The surface this binder covers on its target, a YlbF family regulator from Verrucomicrobiales, is mostly helical, with a charged patch of arginines and a histidine at one end and a more hydrophobic stretch at the other. The binder is a 69-residue miniprotein that meets it mainly with helices 1 and 3. All structures and binding outcomes here are computed, not measured.

Target sequence: MTAIATSAIEEQLQNLCEAIAADEEVKVARANAETFLADEEAVNLYREVATTSHDLERRHRAGEIISDEEVGVYEDLQEKADSHPGIQSFQEAQQVLQRIANMVNKHVSKTLEKGRVPTAEEMSSSGGCGSGCGCH

Starting binder: MTEDEVYDMAWEVAKEAQRNGLSQEEAEELIRELIEEAIEDEEEAEFPYEFGKEMLNFVWTLVKVFRLR

Here is the predicted structure of the unmutated complex.
Amino acid sequence: MTAIATSAIEEQLQNLCEAIAADEEVKVARANAETFLADEEAVNLYREVATTSHDLERRHRAGEIISDEEVGVYEDLQEKADSHPGIQSFQEAQQVLQRIANMVNKHVSKTLEKGRVPTAEEMSSSGGCGSGCGCH
Amino acid sequence: MTEDEVYDMAWEVAKEAQRNGLSQEEAEELIRELIEEAIEDEEEAEFPYEFGKEMLNFVWTLVKVFRLR
């Protein structure tokens, strides 16, 4: 099988991936995510908040009356999670990693759609700031 | 389906999708199919599916980046 010559696209993709791997913000985010995964209590607390929140909302939508006691237990769980440094660091890490992935995907998608490199304004704007967004 | 079952499903689907090279969107469709198999009424399946997507998004980067030890 003949080796395929590296295209200009493939060369730039390799350079991009090397830049991502070398980025200090990415390195910190990966470390924080790894620490969170190793912290079983933090992971279980996050899980409990998420499952309890959804369970209560589901039951409320079904017409159940959720007792003040159950709401209080959930609010205590939520406060505990909100103040947990490991969960906070993980949430920040996830935002970093997802932002980079989304930025790359968006650039590629808009380039293919437009047949040219999108402008910085086209990349930074969803176009909706004139109504219904926080930029009134 | 219980919230714990959907949570566990999101982890398993993310790991399976990772092993098979699926996108997150493809993994979301797999969650939809699994939930719709368990809940015949599509309107009743919508709310558990939204939770499944939320949990998949939570775990997706972690599973993909760390291959879960």

Every substitution is in the binder, and each trial is compared with the reference, meaning the best design up to that point.

Trial 1 is p.Pro48Phe in helix 3, where the proline only grazes target His54. The computed result is much tighter binding, and this variant becomes the reference. Phe48 lies against target His54 and Arg58, and binder Glu43 gains a salt bridge to target Arg61. The larger side chain probably covers surface that proline left open, and removing a proline may also steady the helix.

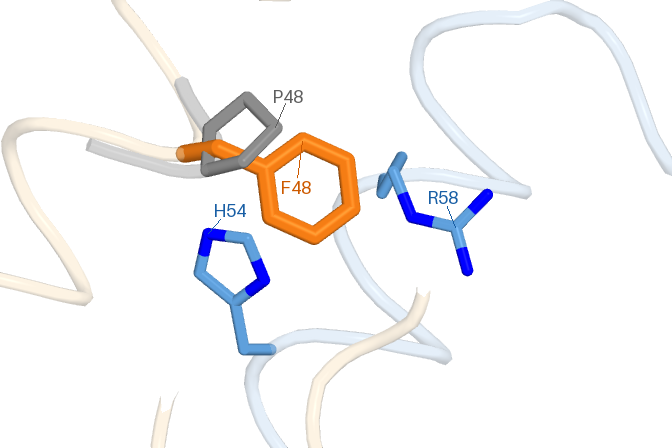
The p.Pro48Phe site with target His54 and Arg58, showing the old side chain in gray, the new one in orange and target residues in blue. Only one of the repeated predictions is pictured each time, with dashes for its possible hydrogen bonds; some don't hold up in repeat predictions, and the text doesn't count them.

Trial 2 combines p.Tyr7Asp and p.Phe48Trp. Tyr7, in helix 1, rests on target Arg47, while Phe48 covers target His54 and Arg58. Predicted binding is far weaker than that of the reference. The variant has no reliable pose, so contacts cannot tell us whether losing the tyrosine ring or adding the bulkier tryptophan matters more.

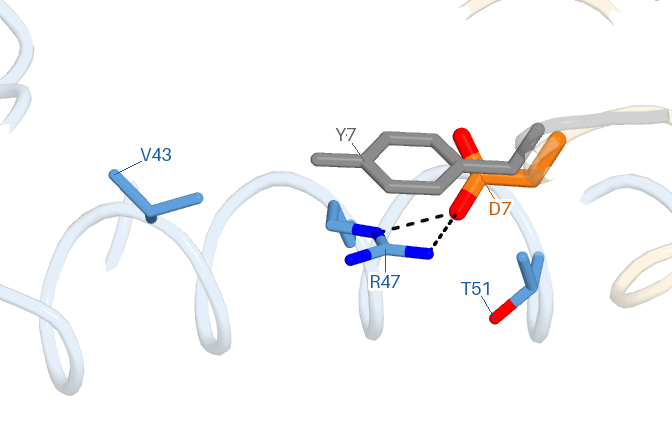
The p.Tyr7Asp site with target Val43, Arg47 and Thr51.

Trial 3, p.Asp4Thr, replaces a helix 1 aspartate that forms a salt bridge with target Arg47. The modelled grip loosens. Thr4 merely brushes target Thr51, which suggests that this short, branched, neutral side chain cannot keep up a polar contact with the arginine.

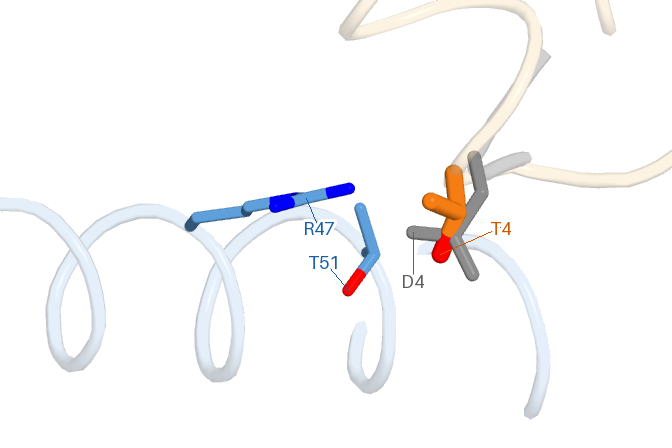
The p.Asp4Thr site with target Arg47 and Thr51.

Trial 4 is p.Met55Trp, at a helix 3 position that sits against target Ala50. With it applied, binding is predicted to be greatly reduced. Trp55 reaches target Tyr46 as well as Ala50, but binder Leu68 loses contact with target Leu37. A rigid indole may shift the helix where a flexible methionine fits, so touching more residues need not mean a better fit.

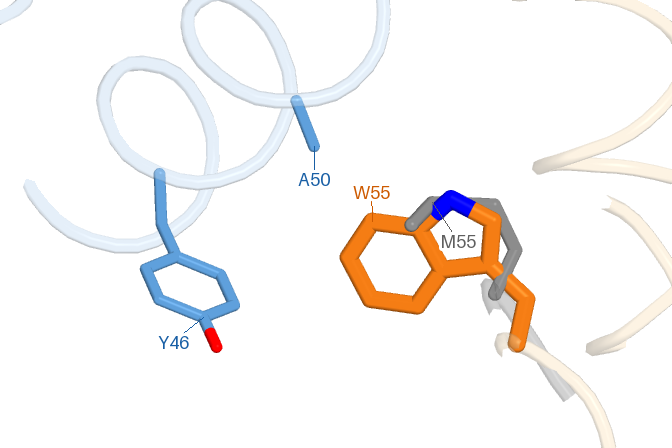
The p.Met55Trp site with target Tyr46 and Ala50.

Trial 5, p.Glu43Phe, replaces the helix 3 glutamate paired with target Arg61. Against the reference, the prediction comes out about equivalent, and the substitution is not kept. Phe43 finds no lasting partner, while binder Thr61 gains a hydrogen bond to target Gln94. Either the salt bridge contributes little or the new bond offsets its loss.

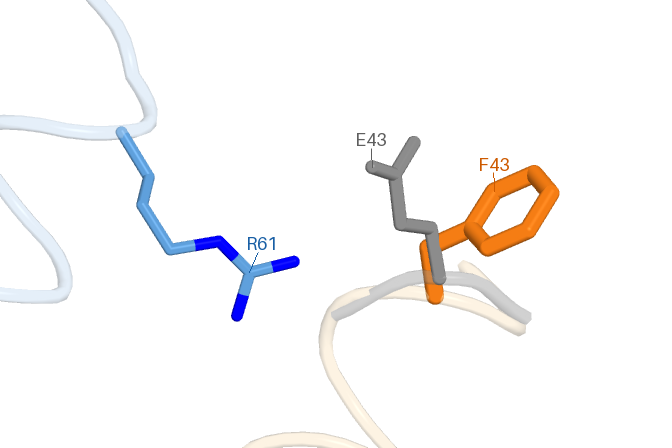
The p.Glu43Phe site with target Arg61.

Trial 6 pairs p.Phe47Asp with p.Phe48Asp. Phe47 lies across target His54, Glu57, Arg58 and Arg61, and Phe48 shares the contact with His54 and Arg58. The pair leaves a far weaker predicted binder. Asp47 makes a hydrogen bond to target His54 and a salt bridge to target Arg61, but Asp48 hardly reaches the histidine, and binder Glu43 and Leu68 lose their contacts. Despite its positive charges, this patch seems to prefer broad nonpolar cover, although the two substitutions cannot be separated.

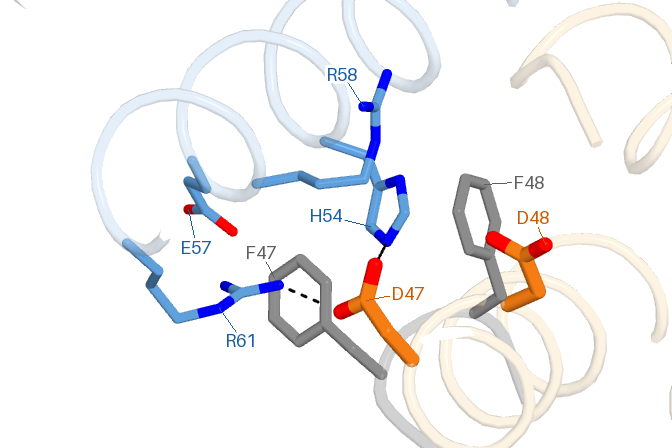
The p.Phe47Asp and p.Phe48Asp sites with target His54, Glu57, Arg58 and Arg61.

Trial 7 makes p.Asp4Asn and p.Glu25Ser. Asp4 pairs with target Arg47, whereas Glu25, in helix 2, has no consistent target contact. The calculation gives much weaker binding. No dependable binding arrangement emerges, so although both changes remove a negative charge, contacts offer no explanation.

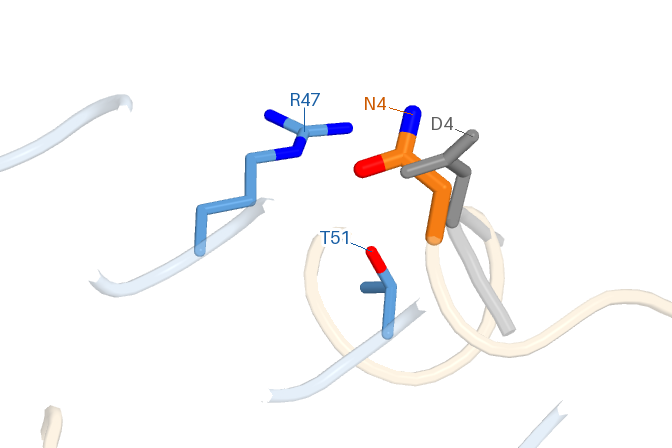
The p.Asp4Asn site, overlaid on the reference pose, with target Arg47 and Thr51.

Trial 8 joins p.Glu3Lys to p.Leu68Met. Glu3, in helix 1, sits against target Thr51, His54 and Asp55, with a hydrogen bond to the histidine and a salt bridge to target Arg58. Leu68, at the end of helix 3, touches target Leu37. This variant's predicted binding falls far below the reference's, and its placement is uncertain. A lysine could be repelled by target Arg58, but its effect is not isolated.

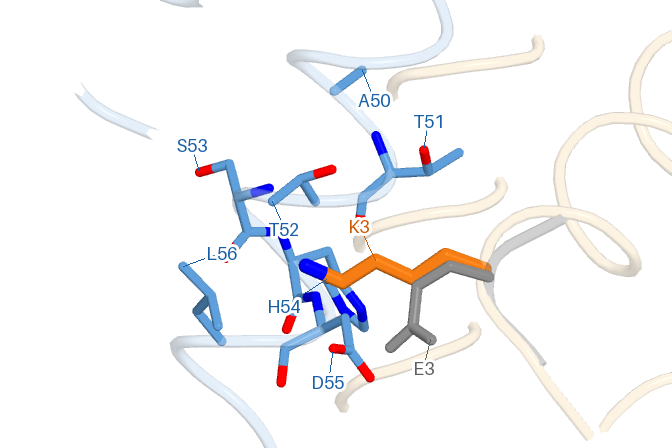
The p.Glu3Lys site, overlaid on the reference pose, with target residues including Thr51, His54 and Asp55.

Trial 9 introduces p.Phe51Tyr and p.Leu62Met in helix 3. Phe51 nestles against target Ala50, Thr51 and His54, and Leu62 against target Leu37 and Phe90. The modelled grip loosens sharply, with no trustworthy pose to inspect. Burying a hydroxyl could be costly, as could trading a branched side chain for a more flexible one.

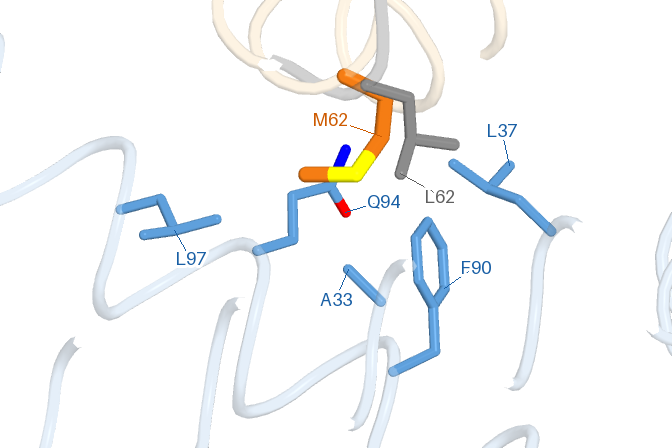
The p.Leu62Met site with target Ala33, Leu37, Phe90, Gln94 and Leu97.

Trial 10 brings p.Lys64Leu and p.Phe66Leu, late in helix 3. Lys64 has no regular target partner, while Phe66 contacts target Ala33, Glu34 and Leu37. With both applied, binding is predicted to be enhanced, and this becomes the reference. Leu64 stays off the target and Leu66 keeps only target Leu37. Binder Thr61 now meets target Phe90 and hydrogen-bonds to Gln94, and binder Val65 reaches target Ala33, though binder Phe58 loses its backbone hydrogen bond and Leu68 its packing. A smaller residue at 66 may let the helix settle differently, but Leu64 could also contribute.

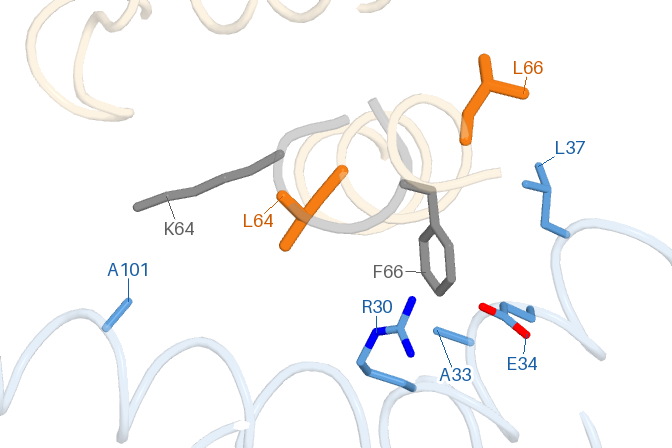
The p.Phe66Leu and p.Lys64Leu sites with target Arg30, Ala33, Glu34, Leu37 and Ala101.

Trial 11 consists of p.Phe48Met and p.Leu68Gly. Phe48 lies on target His54 and Arg58, and Leu68 by now only skims target Arg30. The prediction is better than for the reference, so both are carried forward. Met48 keeps the contact with target Arg58, and Gly68 remains marginal. The contacts do not explain the gain, but they suggest that position 48 need not be aromatic.

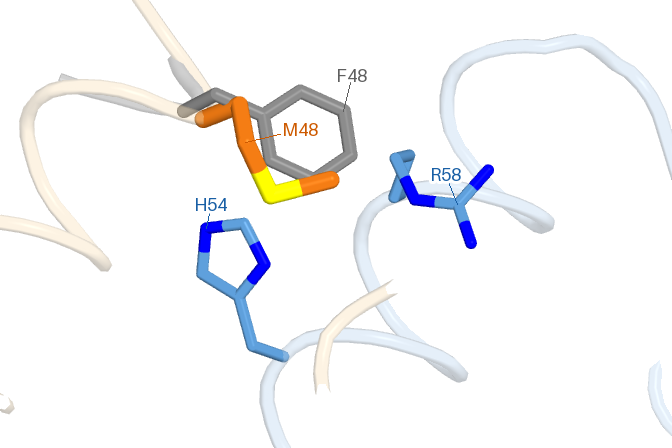
The p.Phe48Met site with target His54 and Arg58.

Trial 12 tests p.Lys53Arg with p.Leu66Lys. Lys53 makes no persistent target contact, and Leu66 leans on target Leu37. The result is a predicted binder of about equal strength, so the reference stands. Arg53 finds no partner, while Lys66 still touches target Leu37, probably through the hydrocarbon part of its side chain.

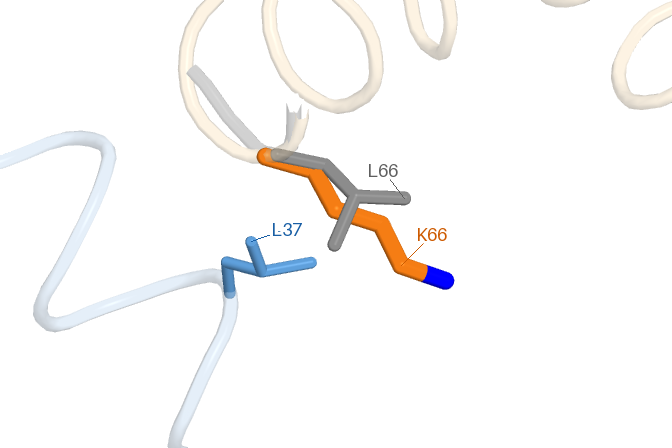
The p.Leu66Lys site with target Leu37.

Trial 13 combines p.Glu25Asn and p.Phe51Gln. Glu25 now lightly brushes Cys133 and Gly134 in a target loop, and Phe51 sits on target Ala50, Thr51 and His54. Computed binding is much weaker, and no convincing pose is found. Replacing a well-packed ring with a polar amide is the likelier cause, though that is an inference from a double change.

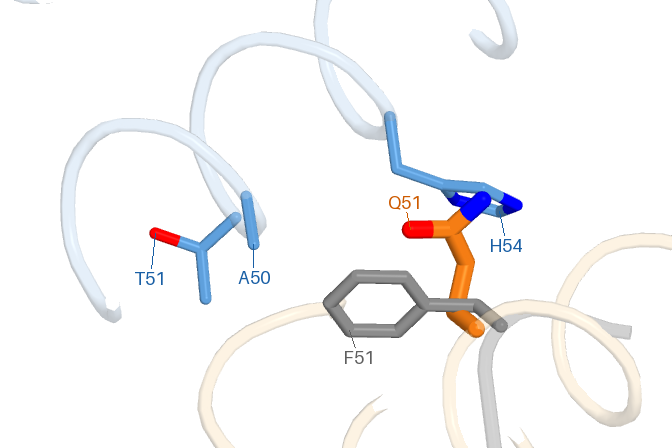
The p.Phe51Gln site, overlaid on the reference pose, with target Ala50, Thr51 and His54.

Trial 14 makes p.Phe58Ile and p.Leu62Val in helix 3. Phe58 fits among target Phe36, Tyr46 and Phe90, and Leu62 meets target Phe36, Leu37 and Phe90. Binding is expected to be far weaker than the reference's. Ile58 contacts target Gln94 instead of the aromatic cluster, Val62 loses target Phe36, and binder Thr61 loses its hydrogen bond. These smaller, beta-branched residues probably underfill the site, and they are also generally less comfortable in a helix than leucine.

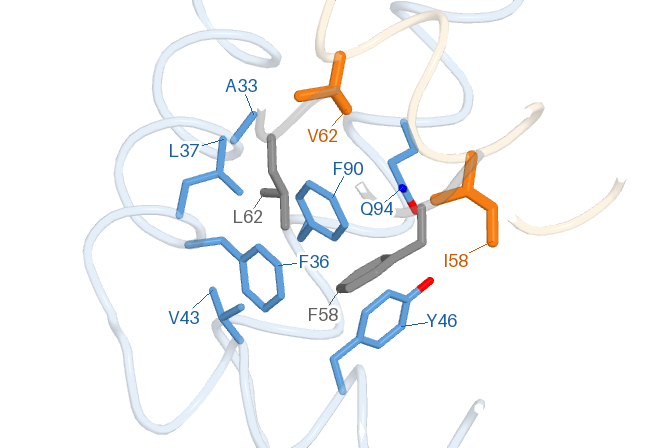
The p.Phe58Ile and p.Leu62Val sites with target residues including Phe36, Leu37, Tyr46, Phe90 and Gln94.

Trial 15 pairs p.Glu3Gln with p.Asn57Ser. Glu3 bonds to target His54 and Arg58 while lying near the like-charged target Asp55, and Asn57, in helix 3, hydrogen-bonds to target Gln94 and Gln98. The predicted grip slackens greatly. Gln3 exchanges its former bonds for one to the backbone of target Thr51, and Ser57 keeps only the backbone bond to target Gln94. Binder Phe47, Met48 and Met55 lose contacts too, so the original polar residues may together help hold the binder in register.

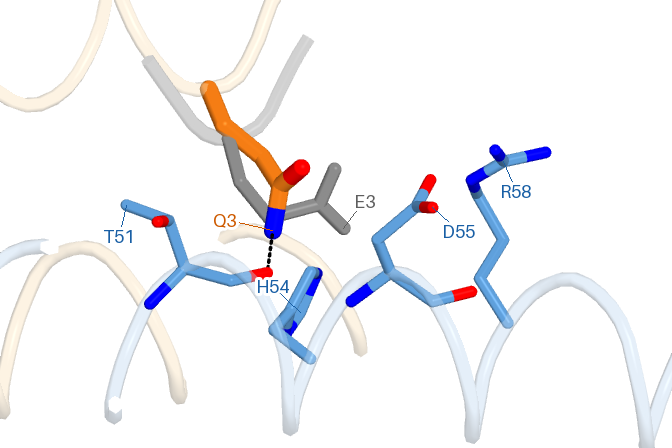
The p.Glu3Gln site with target Thr51, His54, Asp55 and Arg58.

Trial 16 applies p.Asp4Asn and p.Glu25Ser to the current reference, in which Asp4 pairs with target Arg47 and Glu25 grazes the target loop. Binding is predicted to be roughly maintained, and the pair is not adopted. Asn4 hydrogen-bonds to target Arg47, plausibly standing in for the salt bridge, while Ser25 has no stable contact. The same pair fares far worse in trial 7, so tolerance appears to depend on the rest of the binder.

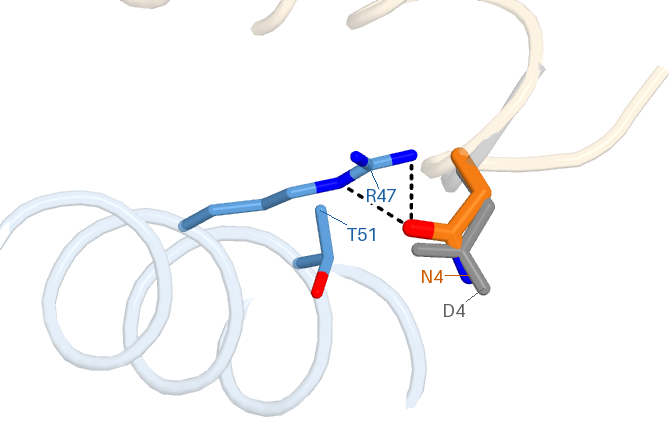
The p.Asp4Asn site with target Arg47 and Thr51.

Trial 17 is p.Leu62Phe, replacing the leucine set against target Phe36, Leu37 and Phe90. Compared with the reference, the prediction is far worse. Phe62 touches target Ala33 in place of Phe36, and binder Thr61 no longer rests against target Gln94. The ring is probably too bulky to sit as the leucine does.

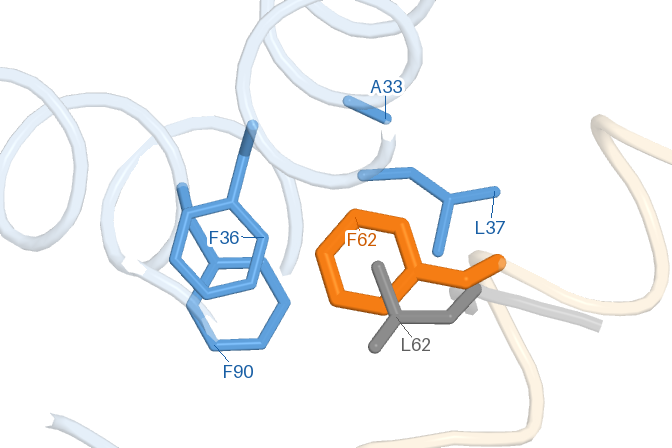
The p.Leu62Phe site with target Ala33, Phe36, Leu37 and Phe90.

The best design overall is the one from trial 11, which differs from the start by p.Pro48Met, p.Lys64Leu, p.Phe66Leu and p.Leu68Gly. Its predicted binding is far better than the starting binder's, and its interface is modelled with confidence.

Its sequence: MTEDEVYDMAWEVAKEAQRNGLSQEEAEELIRELIEEAIEDEEEAEFMYEFGKEMLNFVWTLVLVLRGR

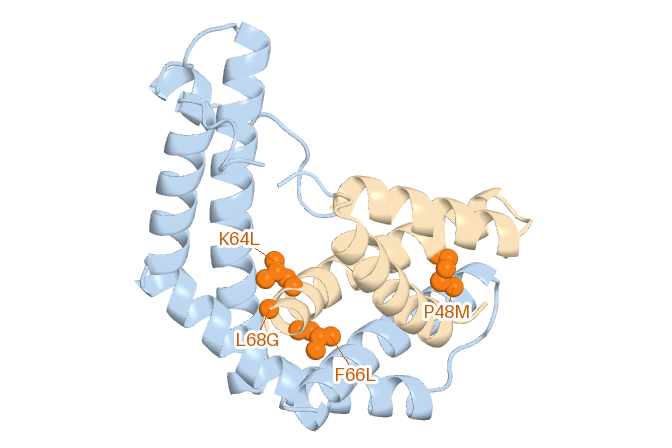
The whole final complex, with the target in pale blue, the binder in pale orange and side chains that differ from the start as orange spheres.

For this target, the predictions favor a helix 3 with a closely fitted nonpolar face. Binder Phe47 and Phe51 cover the region around target His54, with methionine or phenylalanine at 48 against target Arg58 and a flexible Met55 over target Ala50. Binder Phe58 and Leu62 fill the site formed by target Phe36, Leu37, Tyr46 and Phe90, while position 66 accepts leucine or lysine. The favored polar contacts run from binder Glu3 to target His54 and Arg58, from binder Asp4 and Asp8 to target Arg47, and from binder Asn57 and Thr61 to the target's Gln94 and Gln98 patch.

Single substitutions argue against proline at 48, threonine at 4, tryptophan at 55 and phenylalanine at 62. With less certainty, because they come from paired changes, the predictions also discourage acids at 7, 47 and 48, polar groups at 51, smaller side chains at 58 and 62, and giving up Glu3 or Asn57.